User: This target poses a mixed chemical problem. Its binding face combines strands and helices, with greasy patches lying among lysines, acids and small polar residues, so a binder has to bury oily surface without stranding charge. The target is a lipoprotein from Bacteroidota, possibly one domain of it, and the binder is a nanobody.
Target sequence: MKKIASIAVIAIFAVGFTSCKKDYTCTCTWKVGNETKTQASAFGKQKKGDANDACDALETTYKMADPNAKCEL
Starting nanobody: QVQLVESGGGLVQAGGSLRLSCAASGFISRIADTRWYRQAPGKEREWVAAIISGNGSTYYADSVKGRFTISRDNAKNTVYLQMNSLKPEDTAVYYCNVNVLLPDGEFYDYWGQGTQVTVSA

In silico complex, binder last:
């Protein structure tokens, strides 16, 4: 790995770093009787940590319908 | 079976404020979350904001952060979008989208009819 290329990559990487937000969709899975259901919920462009927090909060709501519900990015 | 009614749109001058409402009615066991979207003529629909009913957390698009506030009145099954410091670029039809738990144990997305917001220079 060349150090000069690493420096140039770091500079290019730093310029591109301003776009650390991405569109996230939280996918929830739960059961109704024996049927597995899924639902996708959009949260727009967010930092991954914020999207994870949103998805965890949504999981709490889905667990009201099914205690084994899971929601994940 | 479930109805969403948006209201509060209208014509306002740049720098002004509007408050949109999205009221849900019908046989609803629980609201999971509410979102606002907007669509300007000739453009794709844009996600604007969301509120999660379980903990009240809120999320915003960068274009509206600091100017718009989403909130909920739990007693009325109504979500609001307070829009301050409006710009001509905010001109669009605004739609609420509500994810609801129905008595059958399923979660469904419902959409309102849309309300026009026009911001004049």
């Amino acid at each position: 790995m060349k150090k000069i290329a690493s420096i140039a990559v770091i500079a290019i990487f730093a310029v591109g770093f301003t776009s650390c937000k991405k569109d996230y969709t939280c996918t929830c899975t739960w059961k109704v009787g024996n049927e597995t259901k899924t639902q996708a919920s959009a949260f727009g462009k967010q930092k991954k940590g914020d999207a994870n927090d949103a998805c965890d909060a949504l999981e709490t709501t889905y667990k009201m319908a099914d205690p084994n519900a899971k929601c994940e990015l | 079976q479930v109805q969403l009614v948006e209201s509060g749109g209208g014509l306002v001058q740049a720098g002004g404020s509007l408050r949109l409402s999205c009221a849900a009615s019908g046989f609803i066991s629980r609201i999971a979350d509410t979102r606002w979207y907007r669509q300007a003529p000739g453009k794709e629909r844009e996600w604007v904001a969301a509120i999660i009913s379980g903990n009240g957390s809120t999320y915003y698009a960068d274009s509206v952060k600091g100017r718009f506030t989403i909130s909920r009145d739990n007693a009325k099954n109504t979500v609001y979008l307070q829009m301050n410091s409006l710009k001509p670029e905010d001109t669009a039809v605004y739609y609420c989208n509500v994810n609801v738990l129905l008595p059958d144990g399923e979660f469904y997305d419902y959409w309102g009819q849309g309300t026009q917001v026009t911001v004049s220079a």
How does the starting design meet that surface?

Reply: A caution first: the structures and the outcomes here are all computed, and no affinity has been measured. Numbering simply runs along each chain. In the model, the binder's I52 and Y59 (CDR2) reach the target's F43 and the helix around A54, while F107 (CDR3) lies against W30, Y62 and A65. Around them, the binder's E106 pairs with K37, D62 pairs with K21, and R35 hydrogen-bonds to the backbone of A42. That is our first working design.

User: Start with Y59→D in CDR2. Could it boost the avidity of the binder for the target?

Reply: No, it likely reduces binding, and by a large margin. Y59 touches F43, D50 and A54, and its side chain hydrogen-bonds to the backbone of A54. With D59 the model finds no placement it trusts, so no new contacts can be read. A likely reason is that a small acid cannot replace the aromatic surface, and it brings negative charge close to D50. Y59 stays.

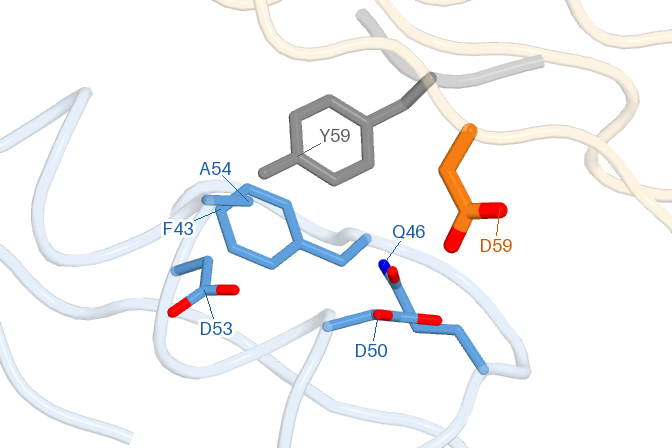
Close-up of Y59→D, with the old side chain gray, the new one orange and target residues F43, Q46, D50, D53 and A54 blue. The close-ups each come from a single predicted structure, whose polar contacts are dashed; some don't hold up in repeat predictions, and the text doesn't count them.

User: Next is S57→D, also in CDR2. How would it change the binder's engagement with the target?

Reply: It weakens engagement, by prediction. S57 only brushes A57 of the target, and D57 holds no steady contact at all. Elsewhere, the binder's W47 loses its hydrogen bond to the backbone of A42 and Y59 loses touch with D50, while F107 gains T61. Perhaps a charged group simply has no partner here. The working design is unchanged.

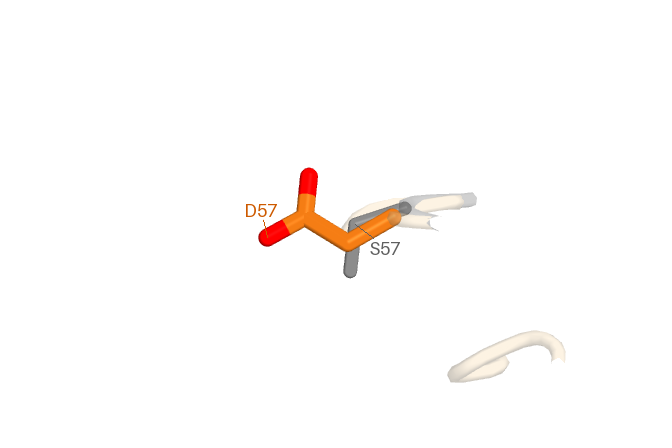
Close-up of S57→D, with the old binder laid onto the new pose and no target residue near enough to be drawn.

User: In CDR3, take N99→D. Is it likely to strengthen binding?

Reply: No, it probably weakens it. N99 hydrogen-bonds to Y62; D99 keeps that bond and adds one to Q39, so the local contacts don't explain the result. Other changes may matter more: W47 loses its bond to the backbone of A42, R35 loses S41, and the binder's E106 now lies near the like-charged E35. N99 stays.

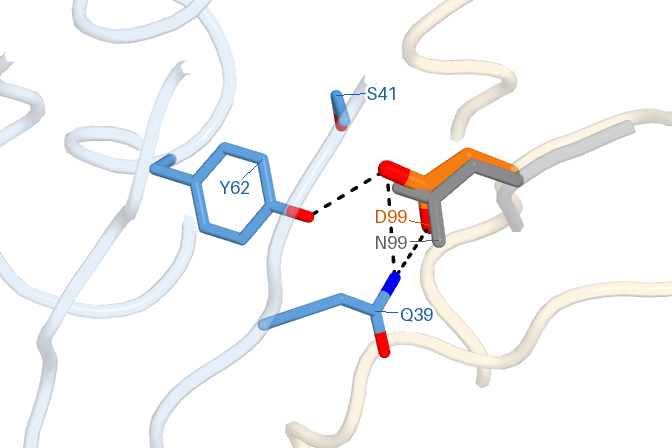
Close-up of N99→D, with target residues Q39, S41 and Y62.

User: Then L101→Y, in the same loop. Is this variant predicted to strengthen or weaken binding to the target?

Reply: Predicted to weaken it, and strongly. Both L101 and Y101 rest against A65, so the direct contact survives. The losses are elsewhere: W47 and Y59 give up their hydrogen bonds to the backbones of A42 and A54, and I52 leaves A54. The bulkier, more polar ring possibly disturbs its surroundings. L101 stays.

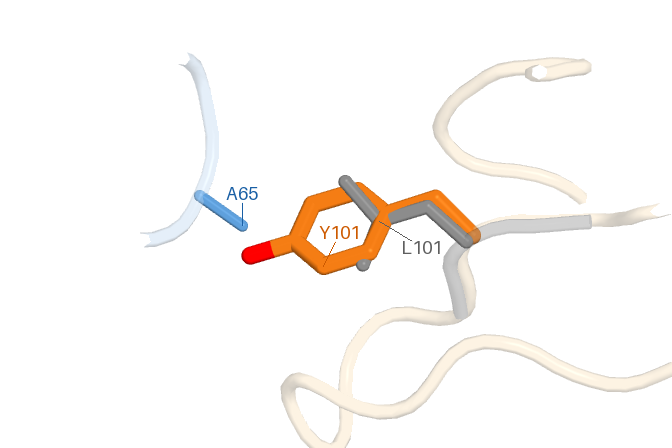
Close-up of L101→Y, with target residue A65.

User: Back to position 59, this time with Y59→K. Can you tell me whether binding to the target gets worse or better?

Reply: Worse, most likely, and by a lot. The binder shifts. K59 lies against D53 and gives up F43, D50, A54 and the backbone bond that Y59 makes. D33 moves from L58 to T61, and R35 loses S41 and A42. As with aspartate, the probable problem is the missing aromatic ring; a charge of either sign fails to replace it. Y59 stays again.

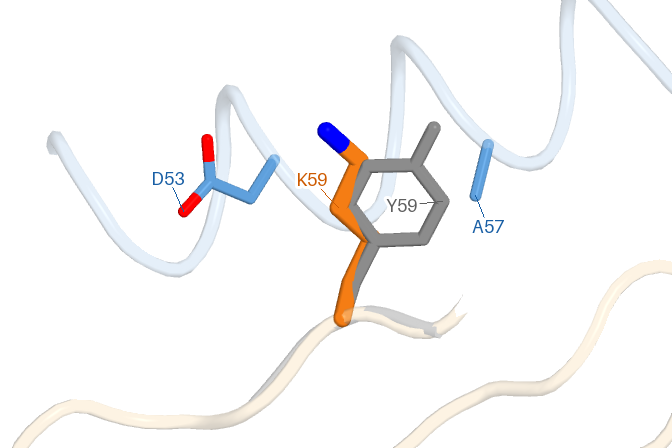
Close-up of Y59→K, with the old binder laid onto the new pose and target residues D53 and A57.

User: What about G54→S in CDR2? Could it boost the binder's avidity?

Reply: Yes, it likely boosts binding. G54 has no side chain and only just reaches T61. S54 hydrogen-bonds to the backbone of A57 and touches T60, and F107 also gains T61. A small polar group probably suits this polar stretch of helix. The mutation is carried forward, so the working design now has S54.

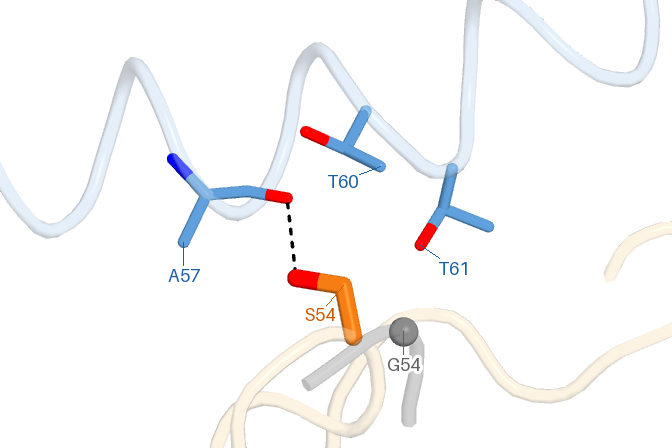
Close-up of G54→S, with target residues A57, T60 and T61.

User: With S54 in place, consider A32→H in CDR1. How would that change the binder's engagement?

Reply: It weakens engagement greatly, according to the model. A32 is a small residue against T61. With H32 there is no reliable placement to read, so the contacts can't say what fails. The larger, more polar side chain may not fit. A32 stays.

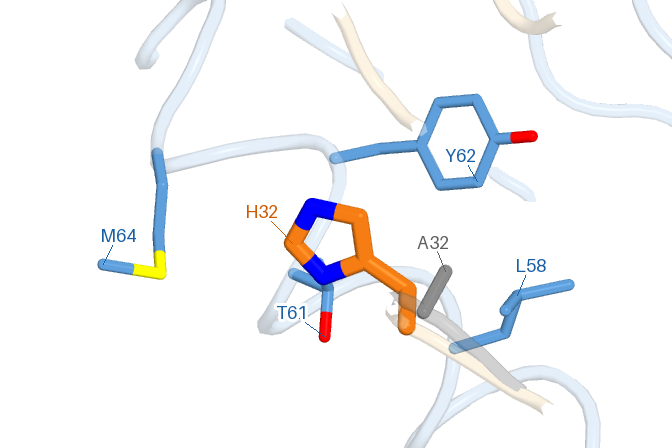
Close-up of A32→H, with the variant laid onto the earlier design's pose and target residues L58, T61, Y62 and M64.

User: Also in CDR1, there is R30→S. Is it likely to strengthen binding?

Reply: No, probably neutral. R30 lies against M64, and so does the much shorter S30. Since M64 is uncharged, the arginine's charge probably earns little here. The working design keeps R30.

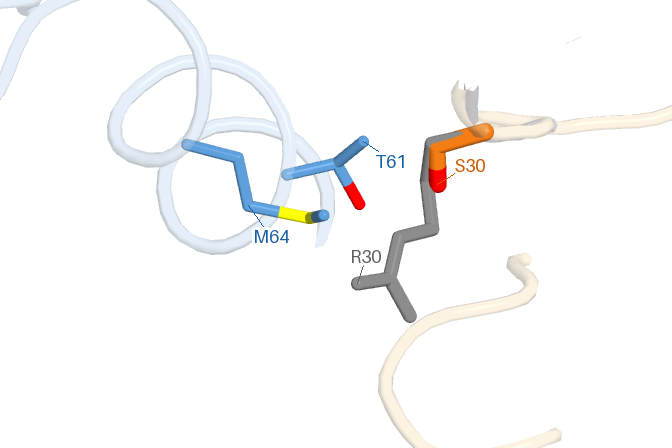
Close-up of R30→S, with target residues T61 and M64.

User: Now I52→P, in CDR2. Is that variant predicted to strengthen or weaken binding?

Reply: Predicted to weaken it. In the working design I52 touches F43, A54 and A57. P52 meets only T60, and the whole binder shifts: D33 trades L58 for T61, A32 loses T61 and R35 loses S41. Proline is rigid and offers less greasy reach than isoleucine, which may be why. I52 stays.

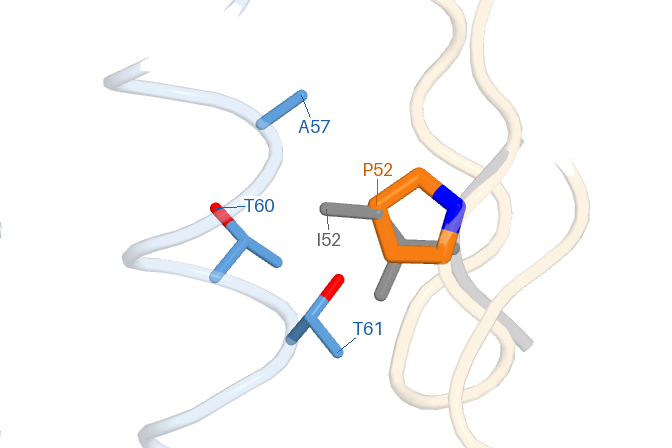
Close-up of I52→P, with the old binder laid onto the new pose and target residues A57, T60 and T61.

User: In CDR3, try F107→L. Does binding to the target get worse or better?

Reply: Worse, most likely, and by a large step. F107 touches W30, T61, Y62 and A65; L107 keeps all but W30. The pose also shifts, and A50 and I52 both lose F43, although K65 gains a salt bridge with D50. Leucine is greasy but not aromatic, which probably matters beside W30 and Y62. F107 stays.

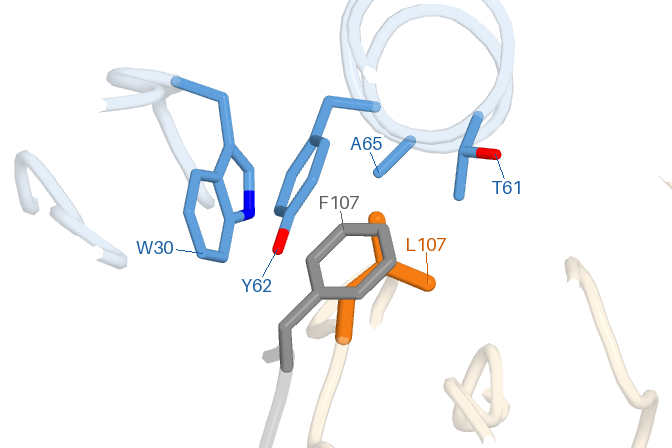
Close-up of F107→L, with target residues W30, T61, Y62 and A65.

User: Then D33→Y, back in CDR1. Could it boost the binder's avidity?

Reply: Yes, it likely boosts binding. D33 touches only L58. Y33 keeps L58, adds F43 and S41, and hydrogen-bonds to S41. R35 swaps S41 for F43, and A50 loses F43. The gain plausibly comes from replacing a charge beside greasy residues with a ring that can also hydrogen-bond. The working design now carries both S54 and Y33.

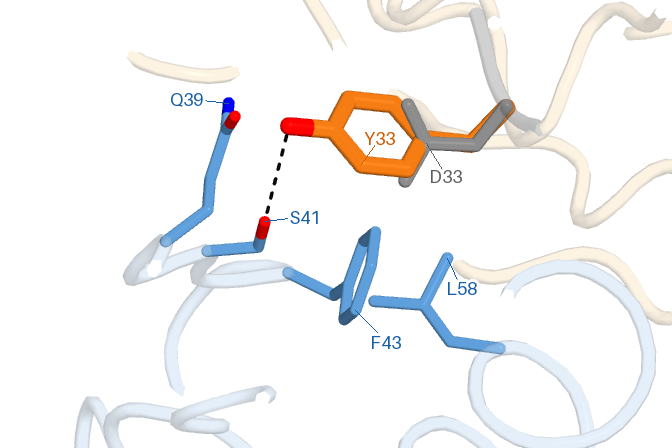
Close-up of D33→Y, with target residues Q39, S41, F43 and L58.

User: With Y33 present, I52→P comes up again. How does it change engagement now?

Reply: It weakens engagement, and the predicted drop is large this time. I52 touches F43 and A57 here, while P52 leaves the model without a dependable placement. The earlier inference still fits: proline is a poor stand-in for a flexible, greasy side chain. I52 stays.

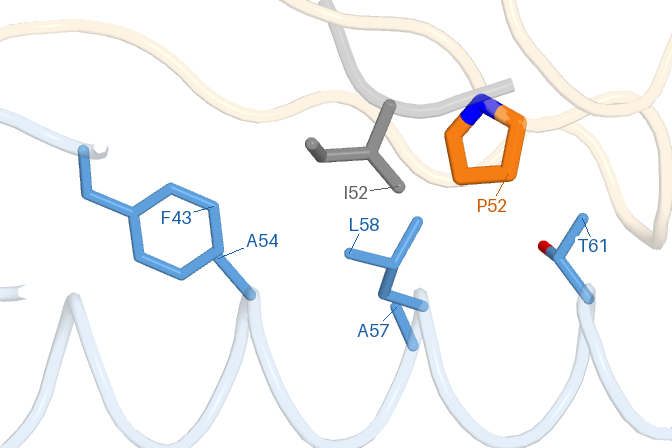
Close-up of I52→P in the newer working design, with target residues F43, A54, A57, L58 and T61.

User: Next, D109→V, in CDR3. Is it likely to strengthen binding?

Reply: No, probably neutral. D109 hydrogen-bonds to Q39, and V109 barely reaches it. R30 picks up T61, which may offset the loss, though the contacts don't settle that. D109 stays.

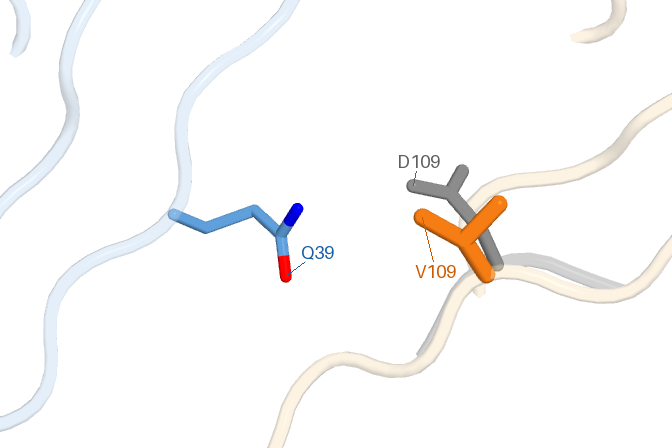
Close-up of D109→V, with target residue Q39.

User: And I52→L? Is this variant predicted to strengthen or weaken binding?

Reply: Neither; predicted binding stays about the same. L52 keeps F43 and A57 and adds L58. The two side chains are equally greasy and similar in size, so the swap is probably an even one. I52 stays.

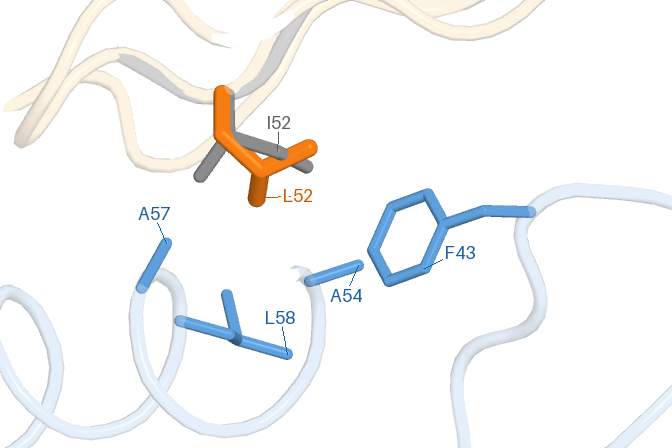
Close-up of I52→L, with target residues F43, A54, A57 and L58.

User: In CDR3, G105→M puts a long side chain where there was none. Does binding get worse or better?

Reply: Most likely neither. The backbone of residue 105 hydrogen-bonds to W30 with either residue. M105 adds contacts with V32 and A65, yet these bring no predicted gain, and the contacts don't show why. G105 stays.

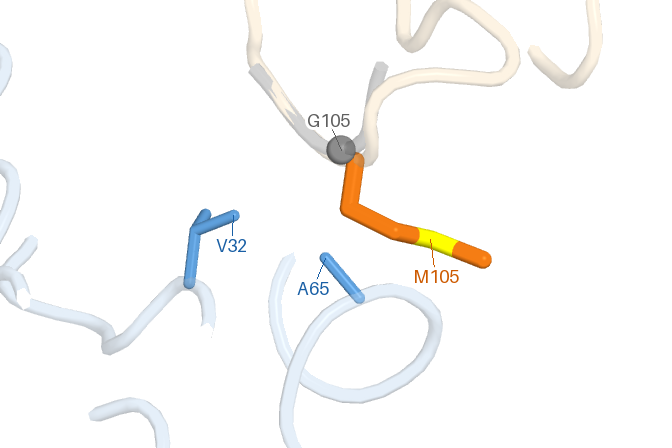
Close-up of G105→M, with target residues V32 and A65.

User: Position 32 returns with A32→Y. Could that boost the binder's avidity?

Reply: No, it likely reduces binding, and severely. A32 sits against T61, and with Y32 the model again has no placement it trusts. Like histidine, tyrosine is far larger than alanine, so crowding is a reasonable guess. A32 stays.

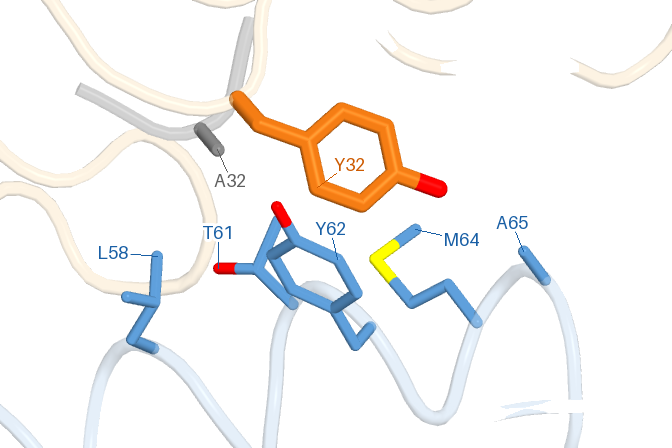
Close-up of A32→Y, with target residues L58, T61, Y62, M64 and A65.

User: How would G105→L change the binder's engagement?

Reply: It leaves engagement unchanged, by prediction. As with methionine, the backbone bond to W30 persists and the side chain reaches V32 and A65. Extra greasy contact at this spot again seems to add little. G105 stays.

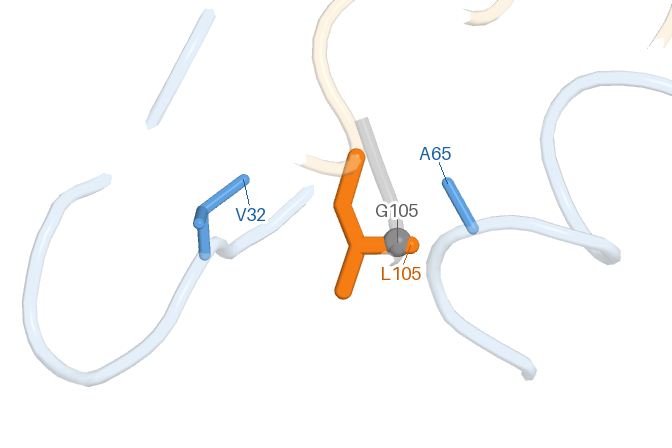
Close-up of G105→L, with target residues V32 and A65.

User: One more at position 32: A32→Q. Is it likely to strengthen binding?

Reply: No, it probably weakens it, by a wide margin. Q32 still touches T61, but the pose shifts: Y33 leaves S41 for T61 and Y62, and R30 loses M64. Glutamine, too, is bigger and more polar than alanine, which fits the other results here. A32 stays.

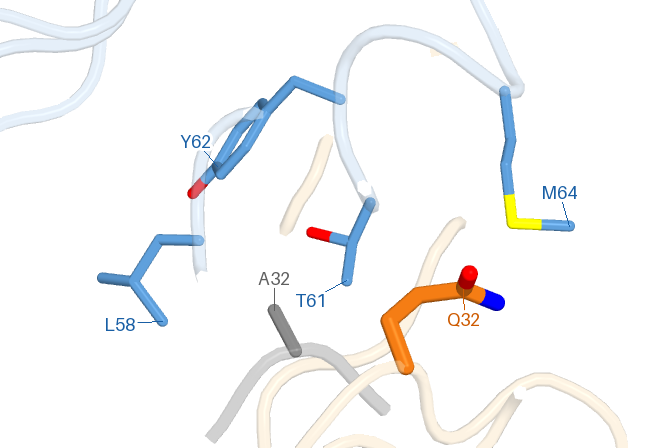
Close-up of A32→Q, with target residues L58, T61, Y62 and M64.

User: And F107→W, in CDR3? Is it predicted to strengthen or weaken binding?

Reply: Neither; predicted binding stays about the same. W107 keeps all four of F107's contacts, W30, T61, Y62 and A65, and A32 gains Y62. One aromatic ring system seems able to stand in for another. F107 stays.

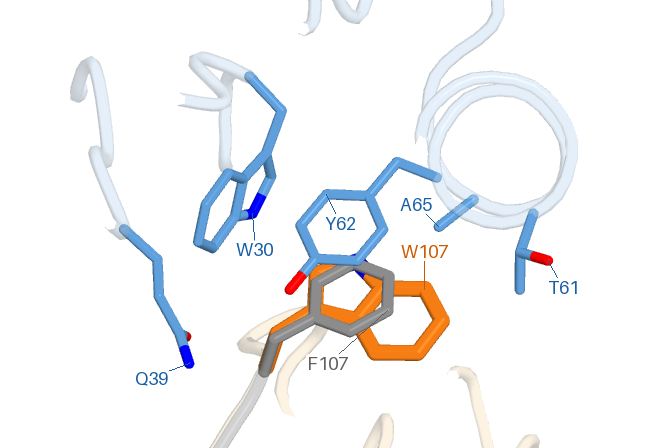
Close-up of F107→W, with target residues W30, Q39, T61, Y62 and A65.

User: Which design comes out best overall?

Reply: The one carrying G54→S and D33→Y. It is predicted to bind far better than the start, and each mutation gives a predicted gain when it is added.
Final nanobody: QVQLVESGGGLVQAGGSLRLSCAASGFISRIAYTRWYRQAPGKEREWVAAIISSNGSTYYADSVKGRFTISRDNAKNTVYLQMNSLKPEDTAVYYCNVNVLLPDGEFYDYWGQGTQVTVSA

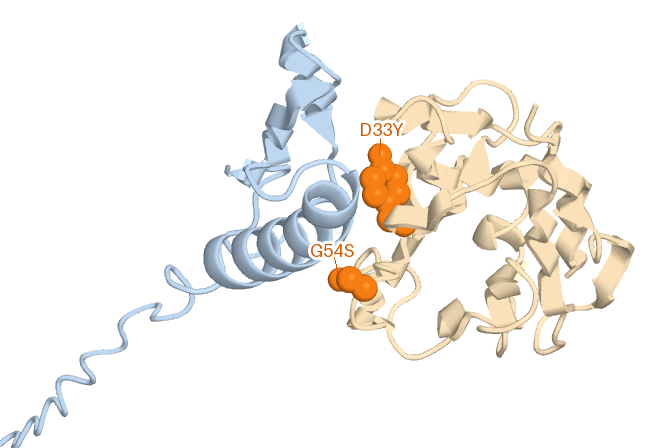
The whole final complex, target pale blue and binder pale orange, with the side chains that differ from the start as orange spheres.

User: So what does this target want from a binder?

Reply: The predictions favor aromatic side chains at two binder positions: tyrosine at 59, against A54 and its neighbors, and phenylalanine or tryptophan at 107, against W30, Y62 and A65. Position 33 favors tyrosine over aspartate, serving both S41 and the greasy F43 and L58. Position 52 needs a flexible greasy residue, isoleucine or leucine, for F43 and A57. Position 54 gains from serine's small polar group.

Position 32 should stay small, since histidine, tyrosine and glutamine all do much worse there. Also best avoided are proline at 52, acids at 57, 59 and 99, lysine at 59, leucine at 107 and tyrosine at 101. Positions 30, 105 and 109 tolerate the changes tried, so they look like poor places to seek large gains. The salt bridges from E106 to K37 and from D62 to K21 match charge sensibly, but no variant tests them, so their worth remains an open question.